Scientist: What is the target?

Colleague: A pathogenicity island protein from Flavobacteriaceae, possibly just one domain of it. The site is mostly helical, mixing acidic and hydrophobic side chains.

Scientist: The target sequence is: MYKITAKDIKQFLFNEDNGFLIKYHTMDGIDLVLLDKLYDILEELKMDWKYKENVPKDILHYLMTVVPGLYHDLELYKDDEETYYIYNELIYNLSIAIEMCLNPDINDPHYNTPLKELGD

The starting nanobody, numbered sequentially rather than by an antibody scheme, is: QVKLEESGGGSVQTGGSLRLTCAASGRTFIVAAMGWFRQAPGKEREFVSGINLLGTKTGYADSVKGRFTISRDNAKNTVDLQMNSLKPEDTAIYYCAAASGVKLTSLISDYAYWGQGTQVTVSS

Computed backbone of the complex, before any changes:
Amino acid sequence: MYKITAKDIKQFLFNEDNGFLIKYHTMDGIDLVLLDKLYDILEELKMDWKYKENVPKDILHYLMTVVPGLYHDLELYKDDEETYYIYNELIYNLSIAIEMCLNPDINDPHYNTPLKELGD
Amino acid sequence: QVKLEESGGGSVQTGGSLRLTCAASGRTFIVAAMGWFRQAPGKEREFVSGINLLGTKTGYADSVKGRFTISRDNAKNTVDLQMNSLKPEDTAIYYCAAASGVKLTSLISDYAYWGQGTQVTVSS
């Protein structure tokens, strides 16, 4: 079966036409369809990594770019207060999901909570 | 992943009322702008009403202003369309839709996910 690669994540985030971070940077906002797909990617990685002590450095590199990239350009949306508020919450919740995707403690009471539901 | 399920459709006489409910699941999309569209036989699907997350902005097609009211209950993850003073020309399949973004929009191309639709029939 197909496994997610660093190349897939790079293309998802940075494709010049419809990349998740590219749309955000060019003022198309956080695309909620792409955000949903990002959570699916994170769920698959979390499942693949559940019993592993090491994760691919190249995938981790790209995951670590997401929240800083979103936060850095958040000020570009400041003129729309509702959008700014919503984006701040989405970015915060995504930061929790990425951290939990990498959580080595499989006995954490939240370990099996779907990543989309963390932050409720 | 994201599911939109309409309910509340049915048949009513002219001047009657119906309340449509759209139940949304998938937490990423509870913040989406939400809309109602309708499609009458032989016609294109058209915007009826829309609402942003906080309910601070709502939109209505001219043909339904003053008769229809959109609301959302974020605790229940539902969006309602209260339809009053119904007319035969309101007869259509009504669709709930979730936008790909958080801003209110009347453009059908901005809506990424759709429910199956619920029939509303208004008789003379």
């Amino acid at each position: 079966m197909y496994k997610i690669t660093a190349k897939d994540i790079k293309q998802f985030l940075f494709n010049e036409d419809n990349g998740f971070l590219i749309k955000y940077h060019t003022m198309d906002g956080i695309d909620l369809v792409l955000l949903d797909k990002l959570y699916d990617i994170l769920e698959e990685l979390k499942m693949d990594w559940k019993y592993k002590e090491n994760v691919p450095k190249d995938i981790l590199h790209y995951l670590m770019t997401v929240v800083p990239g979103l936060y850095h350009d958040l000020e570009l949306y400041k003129d729309d207060e509702e959008t700014y508020y919503i984006y701040n919450e989405l970015i915060y919740n995504l930061s929790i999901a990425i951290e939990m995707c990498l959580n080595p403690d499989i006995n954490d009471p939240h370990y099996n909570t779907p990543l989309k539901e963390l932050g409720d | 992943q994201v599911k939109l399920e309409e309910s509340g459709g049915g048949s009513v006489q002219t001047g009657g009322s119906l309340r449509l409910t759209c139940a949304a699941s998938g937490r990423t999309f509870i913040v989406a702008a939400m809309g109602w569209f309708r499609q009458a036989p032989g016609k294109e699907r058209e915007f009826v009403s829309g609402i942003n997350l906080l309910g601070t902005k709502t939109g209505y097609a001219d043909s339904v202003k003053g008769r229809f009211t959109i609301s959302r209950d974020n605790a229940k993850n539902t969006v309602d369309l209260q339809m009053n003073s119904l007319k035969p020309e309101d007869t259509a399949i009504y669709y709930c839709a979730a936008a790909s973004g958080v801003k209110l929009t009347s453009l059908i191309s901005d809506y990424a996910y759709w429910g199956q639709g619920t029939q509303v029939t208004v008789s003379s």

Colleague: Every structure and outcome here is a computer prediction, with nothing measured in a lab. Each round mutates the nanobody and compares it with the running best.

Scientist: Begin with V102F/K103R in CDR3. V102 rests against target I86 and Y87, and K103 forms a salt bridge with target D80. Is this variant worth pursuing?

Colleague: No, predicted binding is worse, and the complex has no reliable arrangement. The ring may crowd the helix, but either mutation could be responsible.

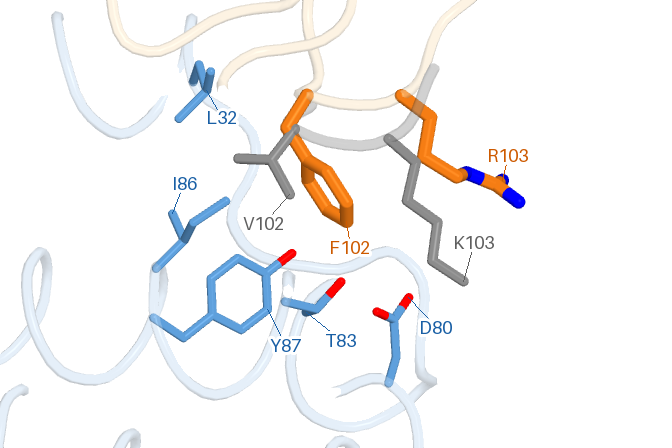
V102F/K103R near target D80, I86 and Y87, with old side chains gray, new ones orange and target residues blue. The close-ups each come from a single predicted structure, whose polar contacts are dashed; the description keeps to bonds found in a majority of the models.

Scientist: In L53M/V102Y, CDR2's L53 touches target I86 and makes a backbone hydrogen bond to target E82, while V102 meets target I86 and Y87. Does this at least match the running best?

Colleague: No, it is predicted to fall short, again without a trustworthy placement. Both aromatics at 102 may be too bulky, though neither appears alone.

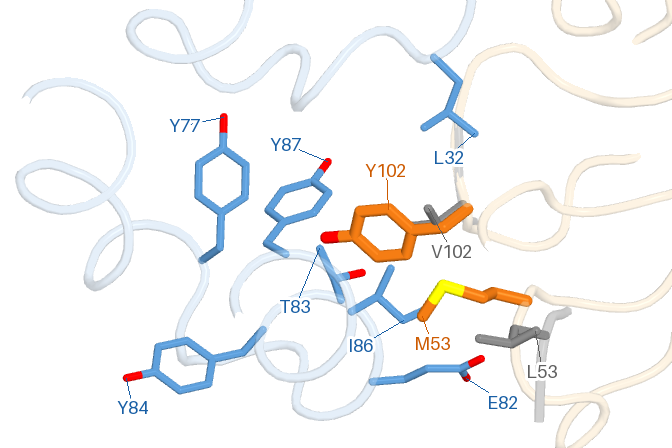
L53M/V102Y laid onto the earlier pose, near target E82, I86 and Y87.

Scientist: Take L54E/S100A. CDR2's L54 touches target E82, and its backbone hydrogen-bonds to it. CDR3's S100 bonds backbone to backbone with target L32. How well does this bind?

Colleague: Probably less well, and its position is uncertain. Alanine could keep a backbone bond, so I suspect repulsion between E54 and target E82, but the mutations aren't separated.

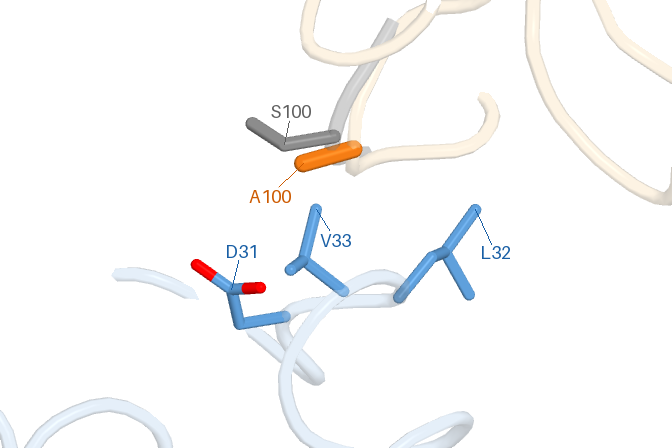
S100A laid onto the earlier pose, beside target D31, L32 and V33.

Scientist: Is binding impaired by L54R, replacing that same leucine beside target E82?

Colleague: Not at all; it is predicted to be enhanced, so we keep it. R54 preserves both contacts, and nanobody Y113 now reaches target V33. A positive charge probably suits this acidic neighborhood.

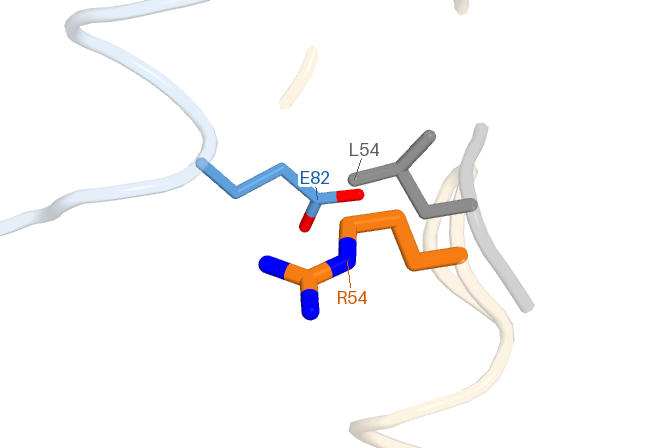
L54R beside target E82.

Scientist: In L53K/I108V, L53 lies against target I86, while CDR3's I108 has no lasting contact. Does this compromise binding?

Colleague: No, it is a predicted improvement, and both carry forward. K53 just grazes target E82, and V108 makes no stable contact. Charge attraction may help, though the pair shares the credit.

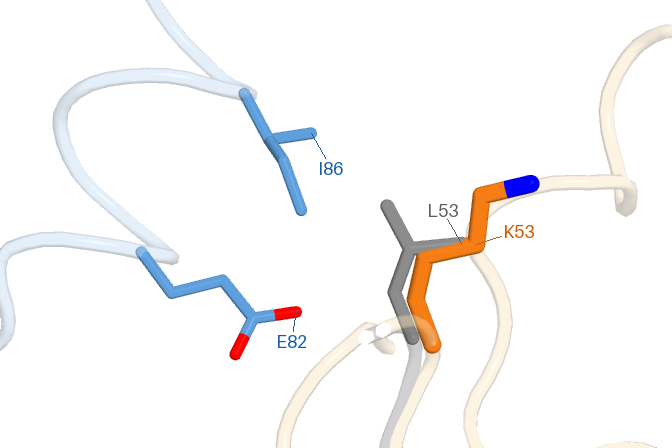
L53K near target E82 and I86.

Scientist: CDR3's G101 brushes target I30 and L32. Would G101H help or hurt?

Colleague: It is expected to hurt. Histidine only skims target L32, although nanobody R27 gains a hydrogen bond to the backbone of target K116. The loop may need glycine's flexibility.

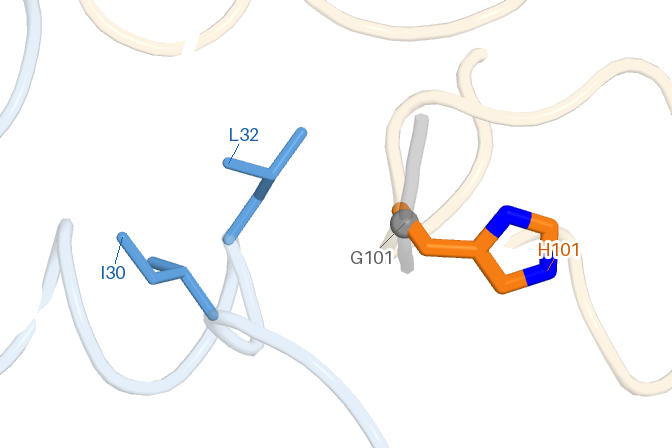
G101H near target I30 and L32.

Scientist: With F29D/Y113N, CDR1's F29 contacts target L32 and V33, and CDR3's Y113 also touches that valine. Is it worth pursuing?

Colleague: No, predicted binding is far worse, with no dependable docking. Swapping two rings for small polar groups probably uncovers this hydrophobic patch, though their shares are unknown.

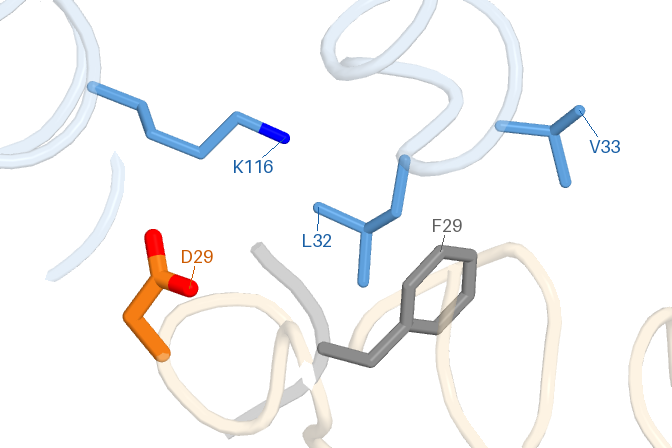
F29D laid onto the earlier pose, near target L32, V33 and K116.

Scientist: K53E reverses the charge of the lysine grazing target E82. Does it hold up against the running best?

Colleague: No, it falls short in the prediction. E53 touches target I86 but sits close to target E82, and nanobody R54 loses its backbone bond there. Repulsion likely outweighs small gains elsewhere.

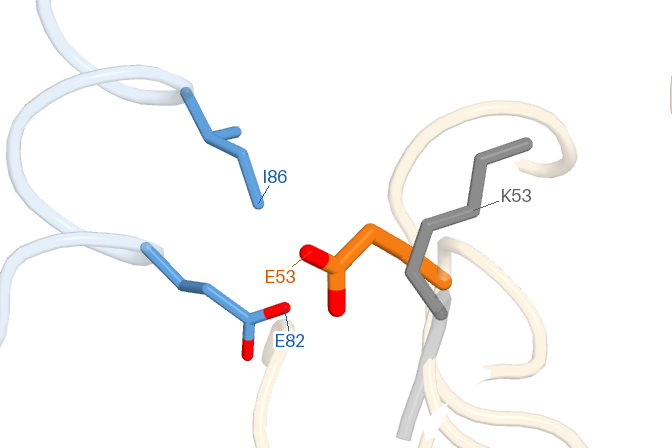
K53E near target E82 and I86.

Scientist: G101A returns to the glycine beside target I30 and L32. How well does that bind?

Colleague: Probably far less well, and no convincing pose emerges. Alanine fares worse than the larger histidine, so bulk alone can't explain it. Both may disturb a backbone shape that favors glycine.

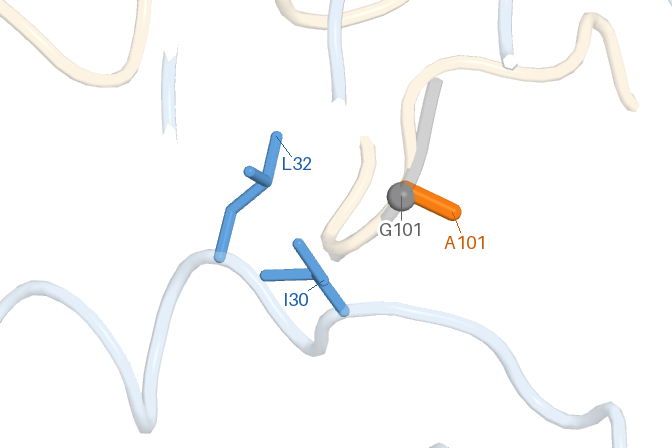
G101A near target I30 and L32.

Scientist: CDR3's A99 makes only glancing contact with target L32. Is binding impaired by A99G?

Colleague: Yes, predicted binding is impaired. Glycine keeps that faint touch, so contacts don't explain it. Perhaps the loop becomes too loose.

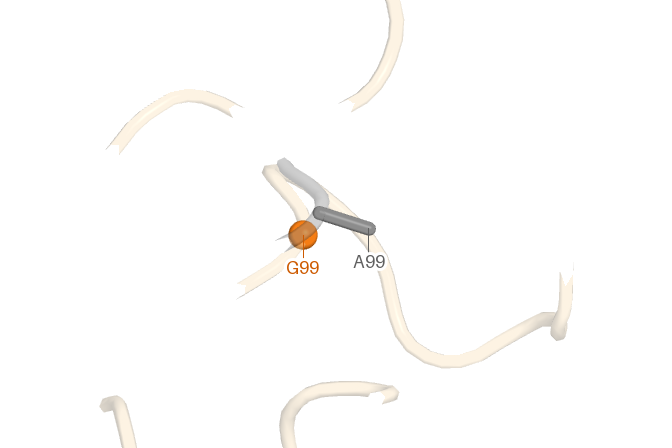
A99G, with no target residue close enough to draw.

Scientist: A33V/M34V/L107A alters two CDR1 residues and one in CDR3, none in steady contact with the target. Does it compromise binding?

Colleague: No, modelled binding improves, and all three stay. They still make no steady contact, but nanobody R27 gains a salt bridge and a hydrogen bond with target D36 and leans on target Y39. Nanobody V31 leaves target L32 and I86. Together the mutations may reposition CDR1.

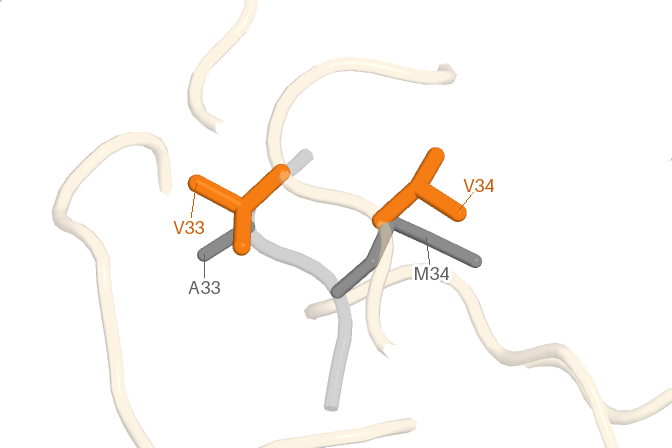
A33V and M34V, with no target residue close enough to draw.

Scientist: K53 now lies against target I86. Would K53Q help or hurt?

Colleague: It is predicted to hurt badly. Q53 merely brushes target E82. Nanobody R54 loses a salt bridge to that glutamate, and nanobody Y113 a hydrogen bond to target D36. Together with K53E, this suggests that the positive charge matters.

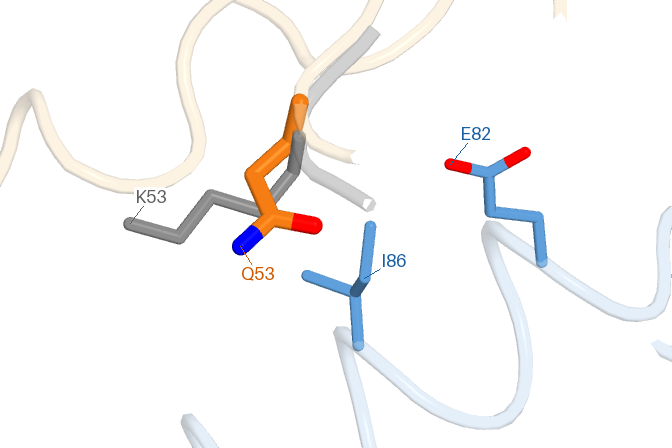
K53Q near target E82 and I86.

Scientist: K103N replaces the lysine paired with target D80. Is it worth pursuing?

Colleague: Yes, it is predicted to bind better, so it carries forward. N103 only skims target D80 and T83, and nanobody V102 leaves target I86, while nanobody F29 gains target L115 and E117. Giving up the salt bridge may let the nanobody settle more favorably.

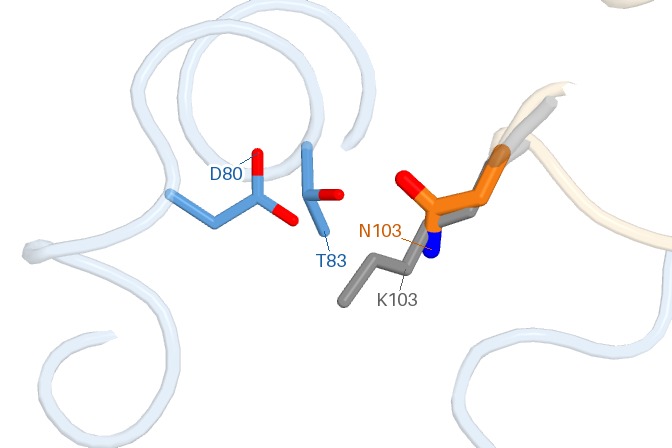
K103N near target D80 and T83.

Scientist: CDR1's R27 now forms salt bridges with target D36, D40 and E43, bonds to the backbone of D36 and rests on target Y39. Does R27T at least equal the running best?

Colleague: No, it is predicted to fall far short. T27 touches only target K116. Nanobody F29 shifts to target L35 and L90, and nanobody Q1 loses its backbone bond to target D36. Threonine presumably lacks the reach and charge for the acidic cluster.

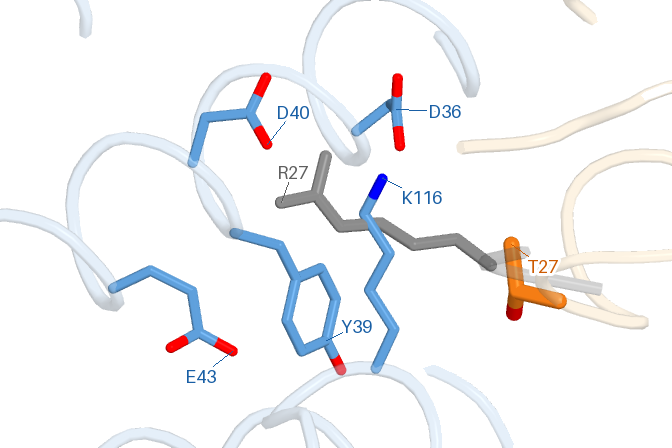
R27T near target D36, Y39, D40, E43 and K116.

Scientist: R27N/I30F/N103K replaces that arginine, nanobody I30, which touches target L35 and D36, and N103, which skims target D80 and T83. How well does it bind?

Colleague: Probably far less well. N27 hydrogen-bonds to target D36 and K116, F30 extends to target Y39 and K116, and K103 only grazes target D80. The lost salt bridges at 27 are a likely cause, although the other mutations may contribute.

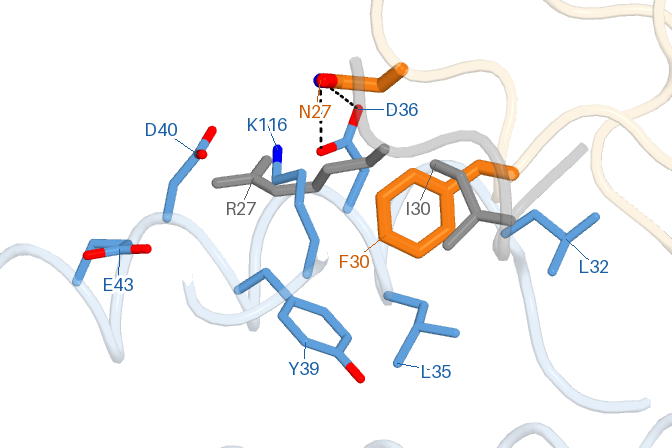
R27N and I30F near target L35, D36, Y39, D40, E43 and K116.

Scientist: R27G/I30Q replaces the arginine at the acidic cluster and the isoleucine against target L35 and D36. Is binding impaired?

Colleague: Yes, severely, by prediction. G27 hardly reaches target K116 and E117, while Q30 hydrogen-bonds to target D36 but loses target L35. The missing arginine probably matters, as with R27T, though I30Q isn't isolated.

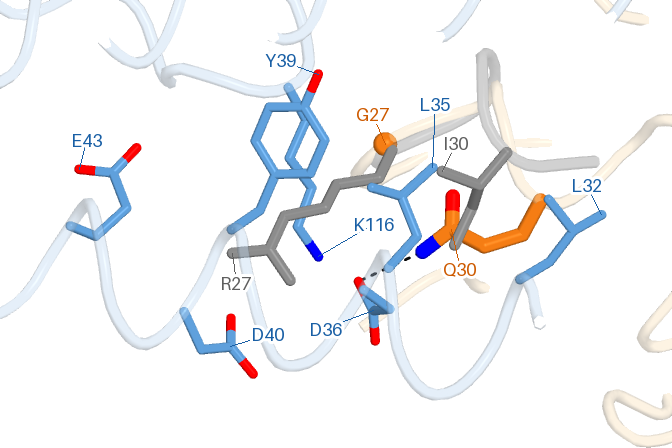
R27G/I30Q near target L35, D36, Y39, D40, E43 and K116.

Scientist: Which design is best overall?

Colleague: The one carrying A33V/M34V/L53K/L54R/K103N/L107A/I108V. It is predicted to bind far better than the start, with a confidently modelled interface.

Its sequence is: QVKLEESGGGSVQTGGSLRLTCAASGRTFIVAVVGWFRQAPGKEREFVSGINKRGTKTGYADSVKGRFTISRDNAKNTVDLQMNSLKPEDTAIYYCAAASGVNLTSAVSDYAYWGQGTQVTVSS

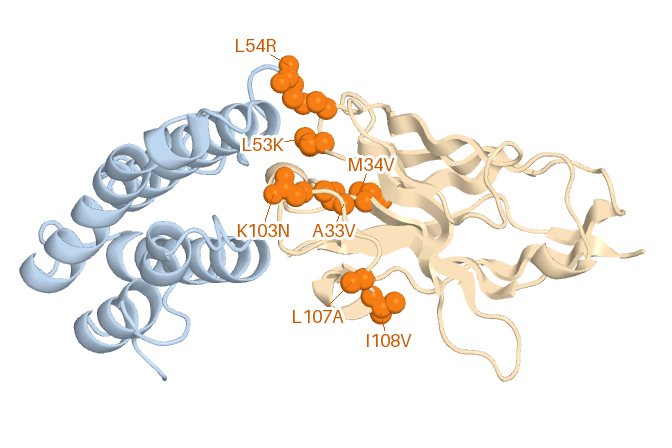
The final complex, with the target pale blue, the nanobody pale orange and side chains that differ from the start as orange spheres.

Scientist: So what does this target want from a binder?

Colleague: The predictions favor positive charge at two acidic patches: nanobody R27 against target D36, D40 and E43, and nanobody K53 and R54 around target E82 and I86. Not every acid needs a partner, since asparagine beats lysine at nanobody position 103, near target D80.

They also favor hydrophobic cover, although these positions change only in combination. Nanobody F29 meets target Y39 and L115, nanobody I30 meets target L35, nanobody Y113 covers target V33 and bonds to D36, and the compact nanobody V102 meets target T83 and Y87. In CDR3, A99 and G101 are preferred around S100, whose backbone bonds to target L32.

The predictions argue against removing the charge at 27 or 53, placing acids near target E82, or adding a side chain at 101. More tentatively, they disfavor aromatics at 102 and small polar residues at 29 and 113.